Scientist: What surface does this minibinder cover on its target, an ACT domain-containing protein from Eubacteriales?

The target sequence is: MAIRQVSVFVENRPGKLHETLKMIADSGLNIRALSIAETKDFGILRLITSDTPKTIEVLSKESIINTTTVIAAKLEDRVGALCYVLDFLAQAEVNIEYIYAFTASEDFGAYVVIRVDDAQKAEEVLKAHNIPTLCEDDIKDI

The 74-residue starting binder is: GEIKYELLSLRLYAHPDELIGKDVIVAAVKLRVEGNGKVKVVPILVKVSESTTEAEIEAMAMKKFREKYPYELN

Folding the sequences together gives this model.
Amino acid sequence: MAIRQVSVFVENRPGKLHETLKMIADSGLNIRALSIAETKDFGILRLITSDTPKTIEVLSKESIINTTTVIAAKLEDRVGALCYVLDFLAQAEVNIEYIYAFTASEDFGAYVVIRVDDAQKAEEVLKAHNIPTLCEDDIKDI
Amino acid sequence: GEIKYELLSLRLYAHPDELIGKDVIVAAVKLRVEGNGKVKVVPILVKVSESTTEAEIEAMAMKKFREKYPYELN
Repeated sequence: MAIRQVSVFVENRPGKLHETLKMIADSGLNIRALSIAETKDFGILRLITSDTPKTIEVLSKESIINTTTVIAAKLEDRVGALCYVLDFLAQAEVNIEYIYAFTASEDFGAYVVIRVDDAQKAEEVLKAHNIPTLCEDDIKDI
Repeated sequence: GEIKYELLSLRLYAHPDELIGKDVIVAAVKLRVEGNGKVKVVPILVKVSESTTEAEIEAMAMKKFREKYPYELN
């Protein structure tokens, strides 16, 4: 099963990003992965945390958020590991929207978060090629 | 005191950072706010629907400023 990313829309004002991240930390949530994207008028903070339902509850009080399905795929520790995974998705004509690093995975090696246009198809392709992926329960335990 | 508002810009973003699920529209509003001898330009985001009018969005942004950011004029 794919995992849920929480996207937080952050006003372009000094300190707003820091306020948002502090709210997460004060709630006892660990950040497993993050990425920051910019639009013309606001920032988008993309988050994978230790507790997705709690993240939604905490952030929705003060922020506009979305949830999005993403895949966390394992990378072998060798040259070209990312390209190897992405080649399978490309051959299956799965479009990749963006990628960012998973930051907390000492026991399980390295993972990458991949946002795709067809998460179900991407999961099927990765499974067919024996690429391990994480589920929601996995990100709690890390 | 009384806070005076001027709408400087309003831009709509349909479903930002979402490939499917069209349930979030974000209005990016810039307001000039004046009060307590200060003038500030503040960016405010509000969640809206396709039927929300510009007047309603301005009112939502003004309400959010009063509730979340009144300290900007302290």

Colleague: It covers a patch of strands and loops where the target's hydrophobic Phe9, Phe42, Ile44 and Ile64 lie among charged residues, including Glu11, Arg13 and Asp41, beside a polar stretch from Asn66 to Thr69. None of these binders has been made or tested, so all structures and binding effects are predictions. Each design is built on the best so far, the reference, and compared with it.

Scientist: Does Leu19Asp/Val24Leu gain or lose affinity against the starting binder?

Colleague: It gains a great deal of predicted affinity and becomes the reference. In a binder loop, Leu19 rests against the target's Glu97, Arg115 and Asp117, whereas Asp19 forms a salt bridge with target Arg4 and hydrogen bonds with Thr67. On the second strand, the longer Leu24 keeps valine's contact with target Asn66 and also reaches Phe9 and Ile64. Nearby, binder Glu18 now pairs backbone to backbone with target Thr67. Either mutation could be responsible for the gain.

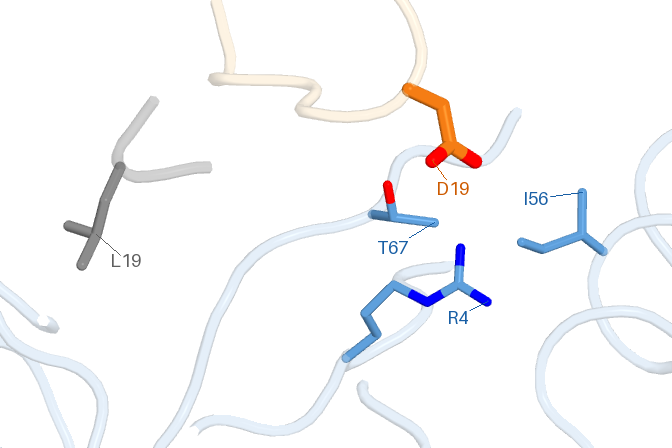
Leu19Asp near target Arg4, Ile56 and Thr67, with the old binder laid onto the new pose, the old side chain gray, the new one orange and target residues blue. These views use one predicted model apiece and draw its polar contacts as dashes; the description keeps to bonds found in a majority of the models.

Scientist: What does Ile44Met/Glu72Arg do to the strength of the complex?

Colleague: It is predicted to weaken it. Glu72, on the binder's helix, forms a salt bridge with target Arg13, and arginine puts two positive charges together instead. That repulsion is the likelier cause, since binder position 44, on the third strand, only grazes target Glu11 with either side chain.

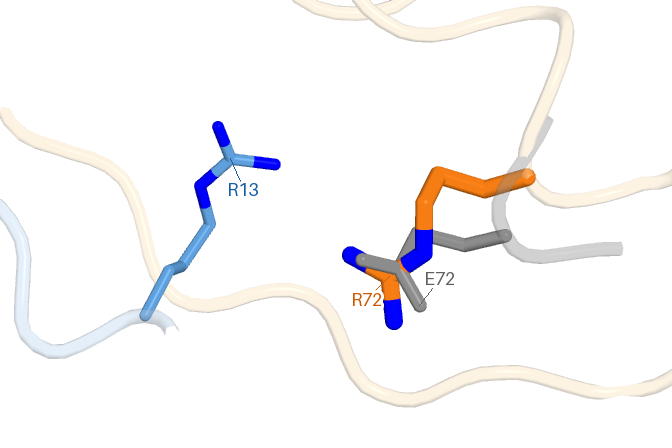
Glu72Arg beside target Arg13.

Scientist: Is binding increased, decreased or unchanged with Arg11Trp?

Colleague: Decreased, in the prediction. Arg11, on the binder's first strand, makes a salt bridge with target Asp41 and lies against Lys40. Tryptophan only brushes Asp41. The arginine's contacts seem to be worth more than any relief from having a like charge nearby.

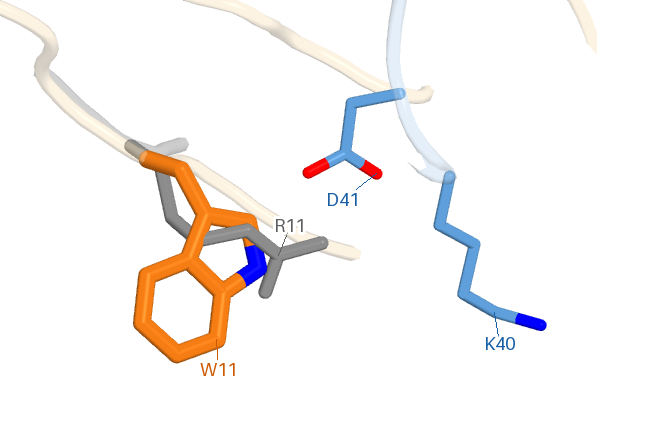
Arg11Trp with target Lys40 and Asp41.

Scientist: Would you call Asp19His/Glu72Trp better, worse or a tie?

Colleague: Worse, as modelled. The binder's His19 hydrogen bonds to target Glu97 but gives up Arg4 and Thr67, and the neighboring backbone pairing goes too. Binder Trp72 still touches target Arg13 but cannot complement its charge. Each mutation removes a salt bridge, so both may contribute.

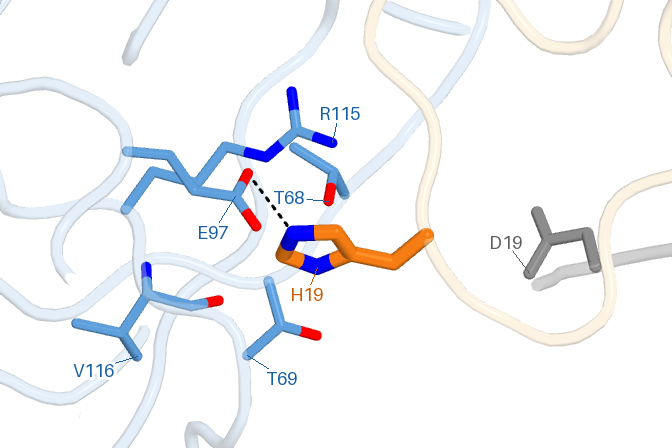
Asp19His near target Thr68, Thr69, Glu97 and Arg115, with the old binder laid onto the new pose.

Scientist: Assume Ala28Asn/Lys68Arg is introduced. Is binding predicted to drop?

Colleague: Yes, it is predicted to drop. Ala28, on the binder's second strand, fits against target Asp41 and Phe42, while the more polar asparagine touches only Asp41. On the helix, Lys68 has a salt bridge with target Glu62, which arginine trades for packing there and hydrogen bonds to the backbone of Lys61 and Glu62. Keeping a charge does not guarantee keeping its pairing.

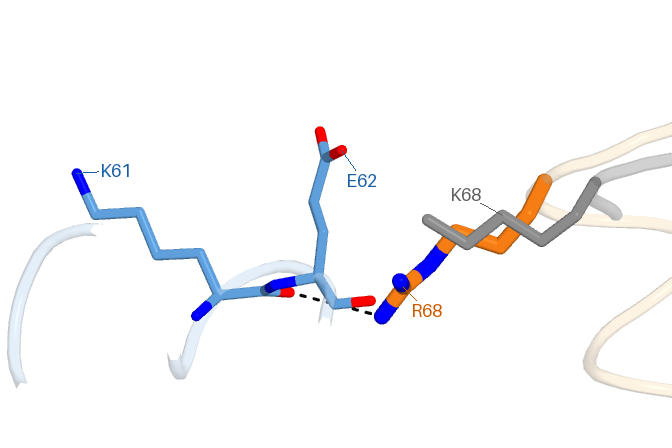
Lys68Arg with target Lys61 and Glu62.

Scientist: Say we put Tyr13Met into the binder. Gain, loss or no real change?

Colleague: A predicted loss. Tyr13, on the first strand, lies against target Asp41 and Phe42 and hydrogen bonds to Asp41. Methionine keeps only the Phe42 contact, and binder Glu18 loses its backbone pairing with target Thr67. A ring bearing a hydroxyl probably suits this partly aromatic, partly acidic spot.

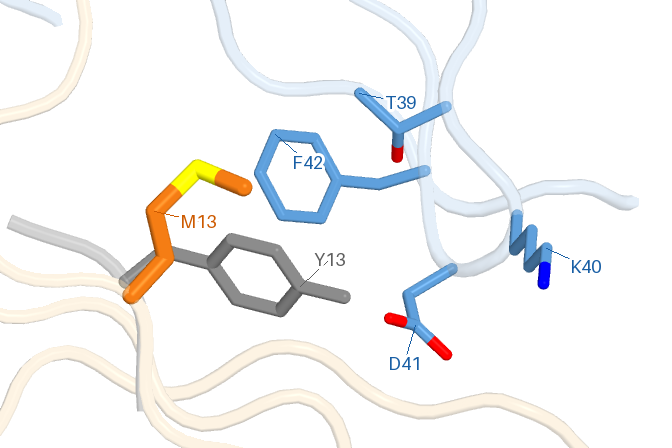
Tyr13Met with target Thr39, Lys40, Asp41 and Phe42.

Scientist: Does Tyr13Met/Asp17Asn gain or lose affinity against the reference?

Colleague: It loses predicted affinity. Methionine again lacks tyrosine's hydrogen bond to target Asp41. Further along the binder strand, Asn17 behaves like the aspartate, touching target Asn66 and bonding to the backbone of Thr67. Since Tyr13Met is unfavorable alone, it probably accounts for this result too.

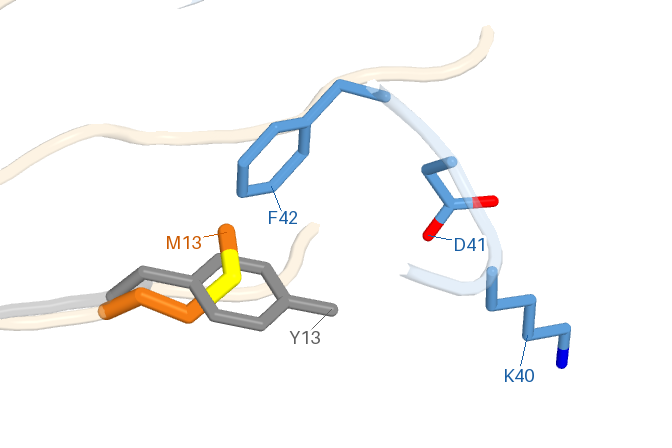
Tyr13Met with target Lys40, Asp41 and Phe42.

Scientist: How does Leu45Tyr/Val46Phe affect the strength of the complex?

Colleague: It is expected to weaken it greatly. Leu45, on the binder's third strand, nestles among target Phe9, Val10, Glu11 and Phe42, with a backbone hydrogen bond to Glu11. Tyrosine finds contacts here too, but the helix's salt bridges rearrange: binder Lys64 loses target Glu11, and binder Lys68 switches from target Glu62 to Glu11. The ring may be too bulky, although it is not tried alone. Binder position 46 only skims target Ile64 either way.

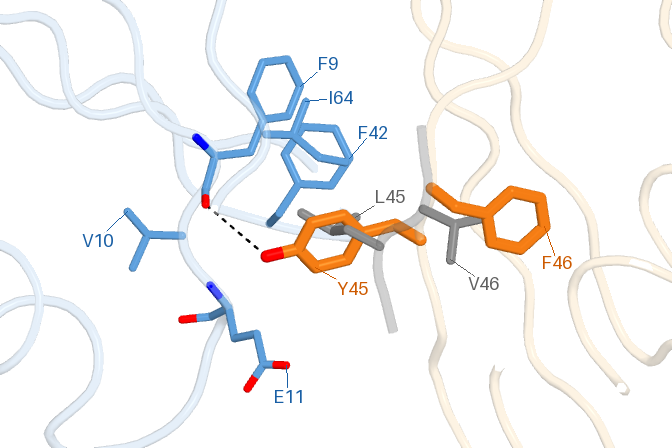
Leu45Tyr/Val46Phe with target Phe9, Val10, Glu11, Phe42 and Ile64.

Scientist: How would you classify the effect of Ile44Tyr/Leu45Arg on binding?

Colleague: Predicted binding is sharply decreased. No reliable bound arrangement emerges, so the new contacts are unknown. Binder Ile44 is marginal to the interface, which makes it plausible that the trouble is a charge placed in the leucine's largely hydrophobic seat.

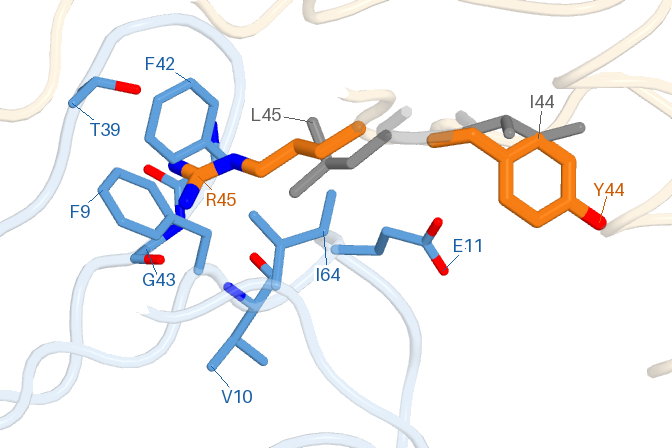
Ile44Tyr/Leu45Arg laid onto the reference pose, near target Phe9, Val10, Glu11, Phe42 and Ile64.

Scientist: Better, worse or a tie for Ala28Arg/Lys47Gln?

Colleague: Worse, by prediction. Binder Arg28 gains a salt bridge with target Asp41 but loses alanine's contact with Phe42. On the third strand, Gln47 touches target Ile64 just as lysine does. Both larger residues tried at binder position 28 lose that aromatic contact, which hints that small suits it, though neither is tried alone.

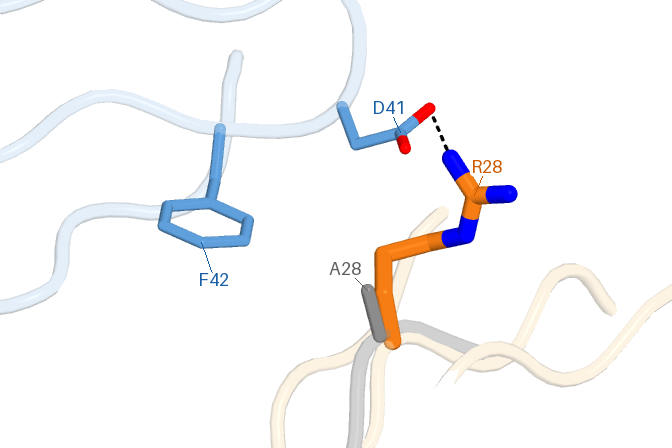
Ala28Arg with target Asp41 and Phe42.

Scientist: Suppose His15Phe is introduced. Is binding predicted to drop?

Colleague: No, it is predicted to rise, and this design becomes the reference. His15, on the binder's first strand, touches only target Phe9, while phenylalanine lies against Phe9, Phe42 and Ile44. A nonpolar ring probably covers this hydrophobic cluster better than histidine's polar one, even though binder Val26 loses its own contact with target Phe9.

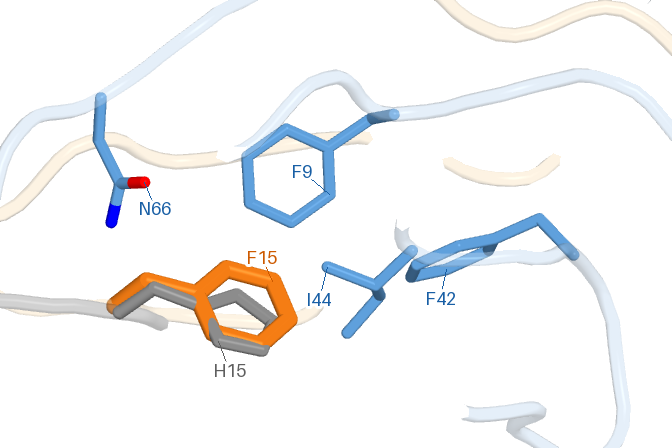
His15Phe with target Phe9, Phe42, Ile44 and Asn66.

Scientist: Say we make Ser51Thr. Gain, loss or no real change?

Colleague: No real change is predicted, so the reference stays. This binder loop position makes no lasting contact with the target as either serine or threonine.

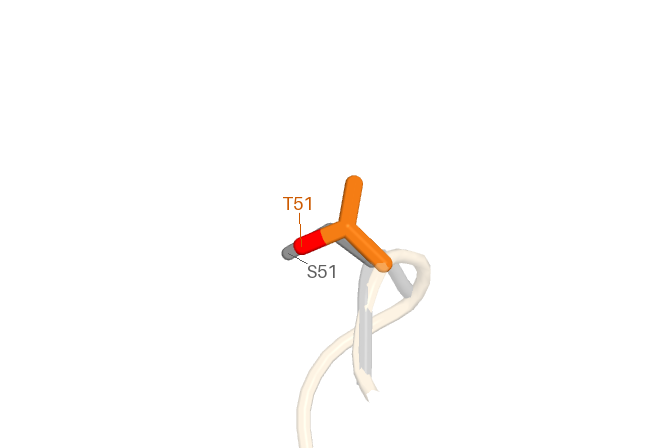
Ser51Thr, with no target residue close enough to draw.

Scientist: Does Val41Asp/Met62Ile gain or lose affinity?

Colleague: Neither. Computed affinity is about the same, and the mutations are not carried forward. Binder position 41 is on the third strand and 62 is on the helix, and neither steadily engages the target before or after, which may be why even a new charge is tolerated.

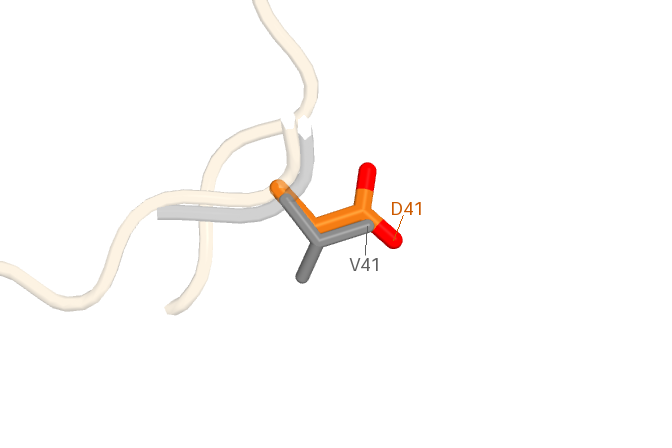
Val41Asp, with no target residue near enough to show.

Scientist: What happens to the strength of the complex with Pro43Lys/Leu45Pro?

Colleague: It is predicted to weaken severely. On the binder's third strand, Pro43 lightly touches target Glu11, Asn12 and Arg13, while lysine forms a salt bridge with target Asp41 and bonds to the backbone of Lys40. But binder Pro45 loses leucine's contacts with target Phe9, Val10 and Phe42, along with the backbone hydrogen bond to Glu11. Proline has no amide hydrogen and fits strands poorly, so those losses probably outweigh what lysine adds.

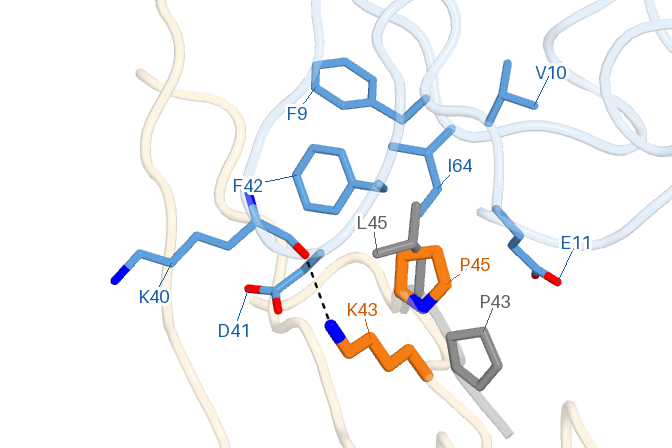
Pro43Lys/Leu45Pro with target Phe9, Val10, Glu11, Lys40, Asp41 and Phe42.

Scientist: Is binding increased, decreased or unchanged by Phe15Met/Asp17Thr?

Colleague: Decreased, as computed. Binder Met15 keeps target Phe9 but no longer reaches Phe42 or Ile44. Binder Thr17 loses aspartate's hydrogen bonds to target Thr67, and the salt bridge between binder Asp19 and target Arg4 also goes. Hydrophobic and polar contacts thin out together, so their effects cannot be separated.

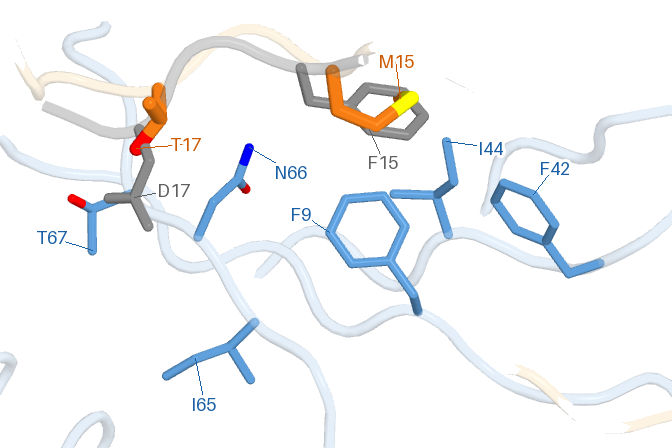
Phe15Met/Asp17Thr with target Phe9, Phe42, Ile44, Asn66 and Thr67.

Scientist: Which label fits Glu18His/Lys64Tyr: better, worse or tie?

Colleague: Worse, in the prediction. Besides its backbone pairing with target Thr67, the binder's loop residue Glu18 hydrogen bonds to target Thr69 and forms a salt bridge with Arg115. Histidine makes only glancing contact there. On the binder's helix, Tyr64 leans on target Glu11 without lysine's salt bridge. Both mutations remove a complementary charge, and either could matter.

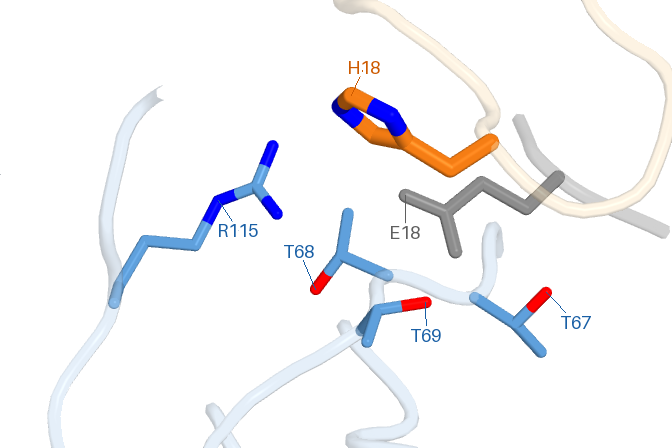
Glu18His with target Thr67, Thr68, Thr69 and Arg115.

Scientist: Assume Tyr13Arg/Leu45Arg goes in. Is binding predicted to drop?

Colleague: Yes, it is predicted to drop steeply, and there is no dependable pose from which to read contacts. Both original binder side chains touch target Phe42, and both become charged. The other design carrying Leu45Arg also lacks a reliable pose, which points to that mutation without isolating it.

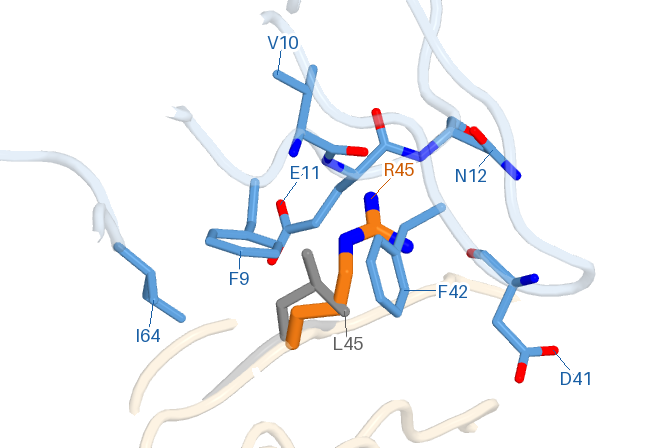
Leu45Arg laid onto the reference pose, near target Phe9, Val10, Glu11, Asp41 and Phe42.

Scientist: Say we build in Phe15Asp/Tyr71Asp. Gain, loss or no real change?

Colleague: A predicted loss. Binder Asp15 makes no lasting contact where phenylalanine covers target Phe9, Phe42 and Ile44, and the backbone pairing with target Thr67 disappears. On the binder's helix, Tyr71Asp removes only a faint contact with target Arg13, so the lost ring at 15 is the likelier cause.

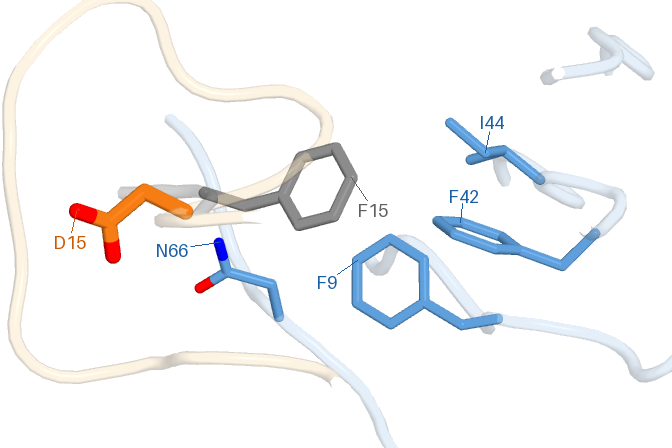
Phe15Asp with target Phe9, Phe42, Ile44 and Asn66.

Scientist: Which design is best overall?

Colleague: The one carrying His15Phe/Leu19Asp/Val24Leu, which is predicted to bind far better than the starting binder and has a confidently modelled interface.

Its sequence is: GEIKYELLSLRLYAFPDEDIGKDLIVAAVKLRVEGNGKVKVVPILVKVSESTTEAEIEAMAMKKFREKYPYELN

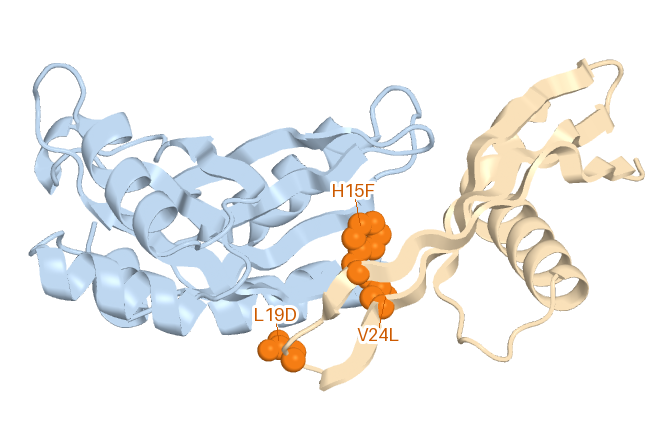
The whole final complex, with the target pale blue, the binder pale orange and the side chains changed by His15Phe/Leu19Asp/Val24Leu as orange spheres.

Scientist: So what does this target want from a binder?

Colleague: The predictions favor nonpolar cover for the target's Phe9, Phe42, Ile44 and Ile64, supplied by phenylalanine at binder position 15 and leucines at 24 and 45. Around target Asp41, they favor the binder's positive Arg11, its hydrogen-bonding Tyr13 and probably a small residue at 28. The evidence is cleanest at 11, 13 and 15, where single mutations isolate the effects.

They also favor the binder's acidic Asp17, Glu18 and Asp19 along the target strand around Thr67, with the latter two reaching target Arg115 and Arg4. On the helix, they favor complementary charges: binder Lys64, Lys68 and Glu72 opposite target Glu11, Glu62 and Arg13, respectively.

They argue against removing or reversing those charges, or giving up hydrophobic contact for an extra salt bridge. Above all, they favor keeping binder Leu45, since every design that replaces it, with tyrosine, arginine or proline and always alongside another mutation, is predicted to bind far worse.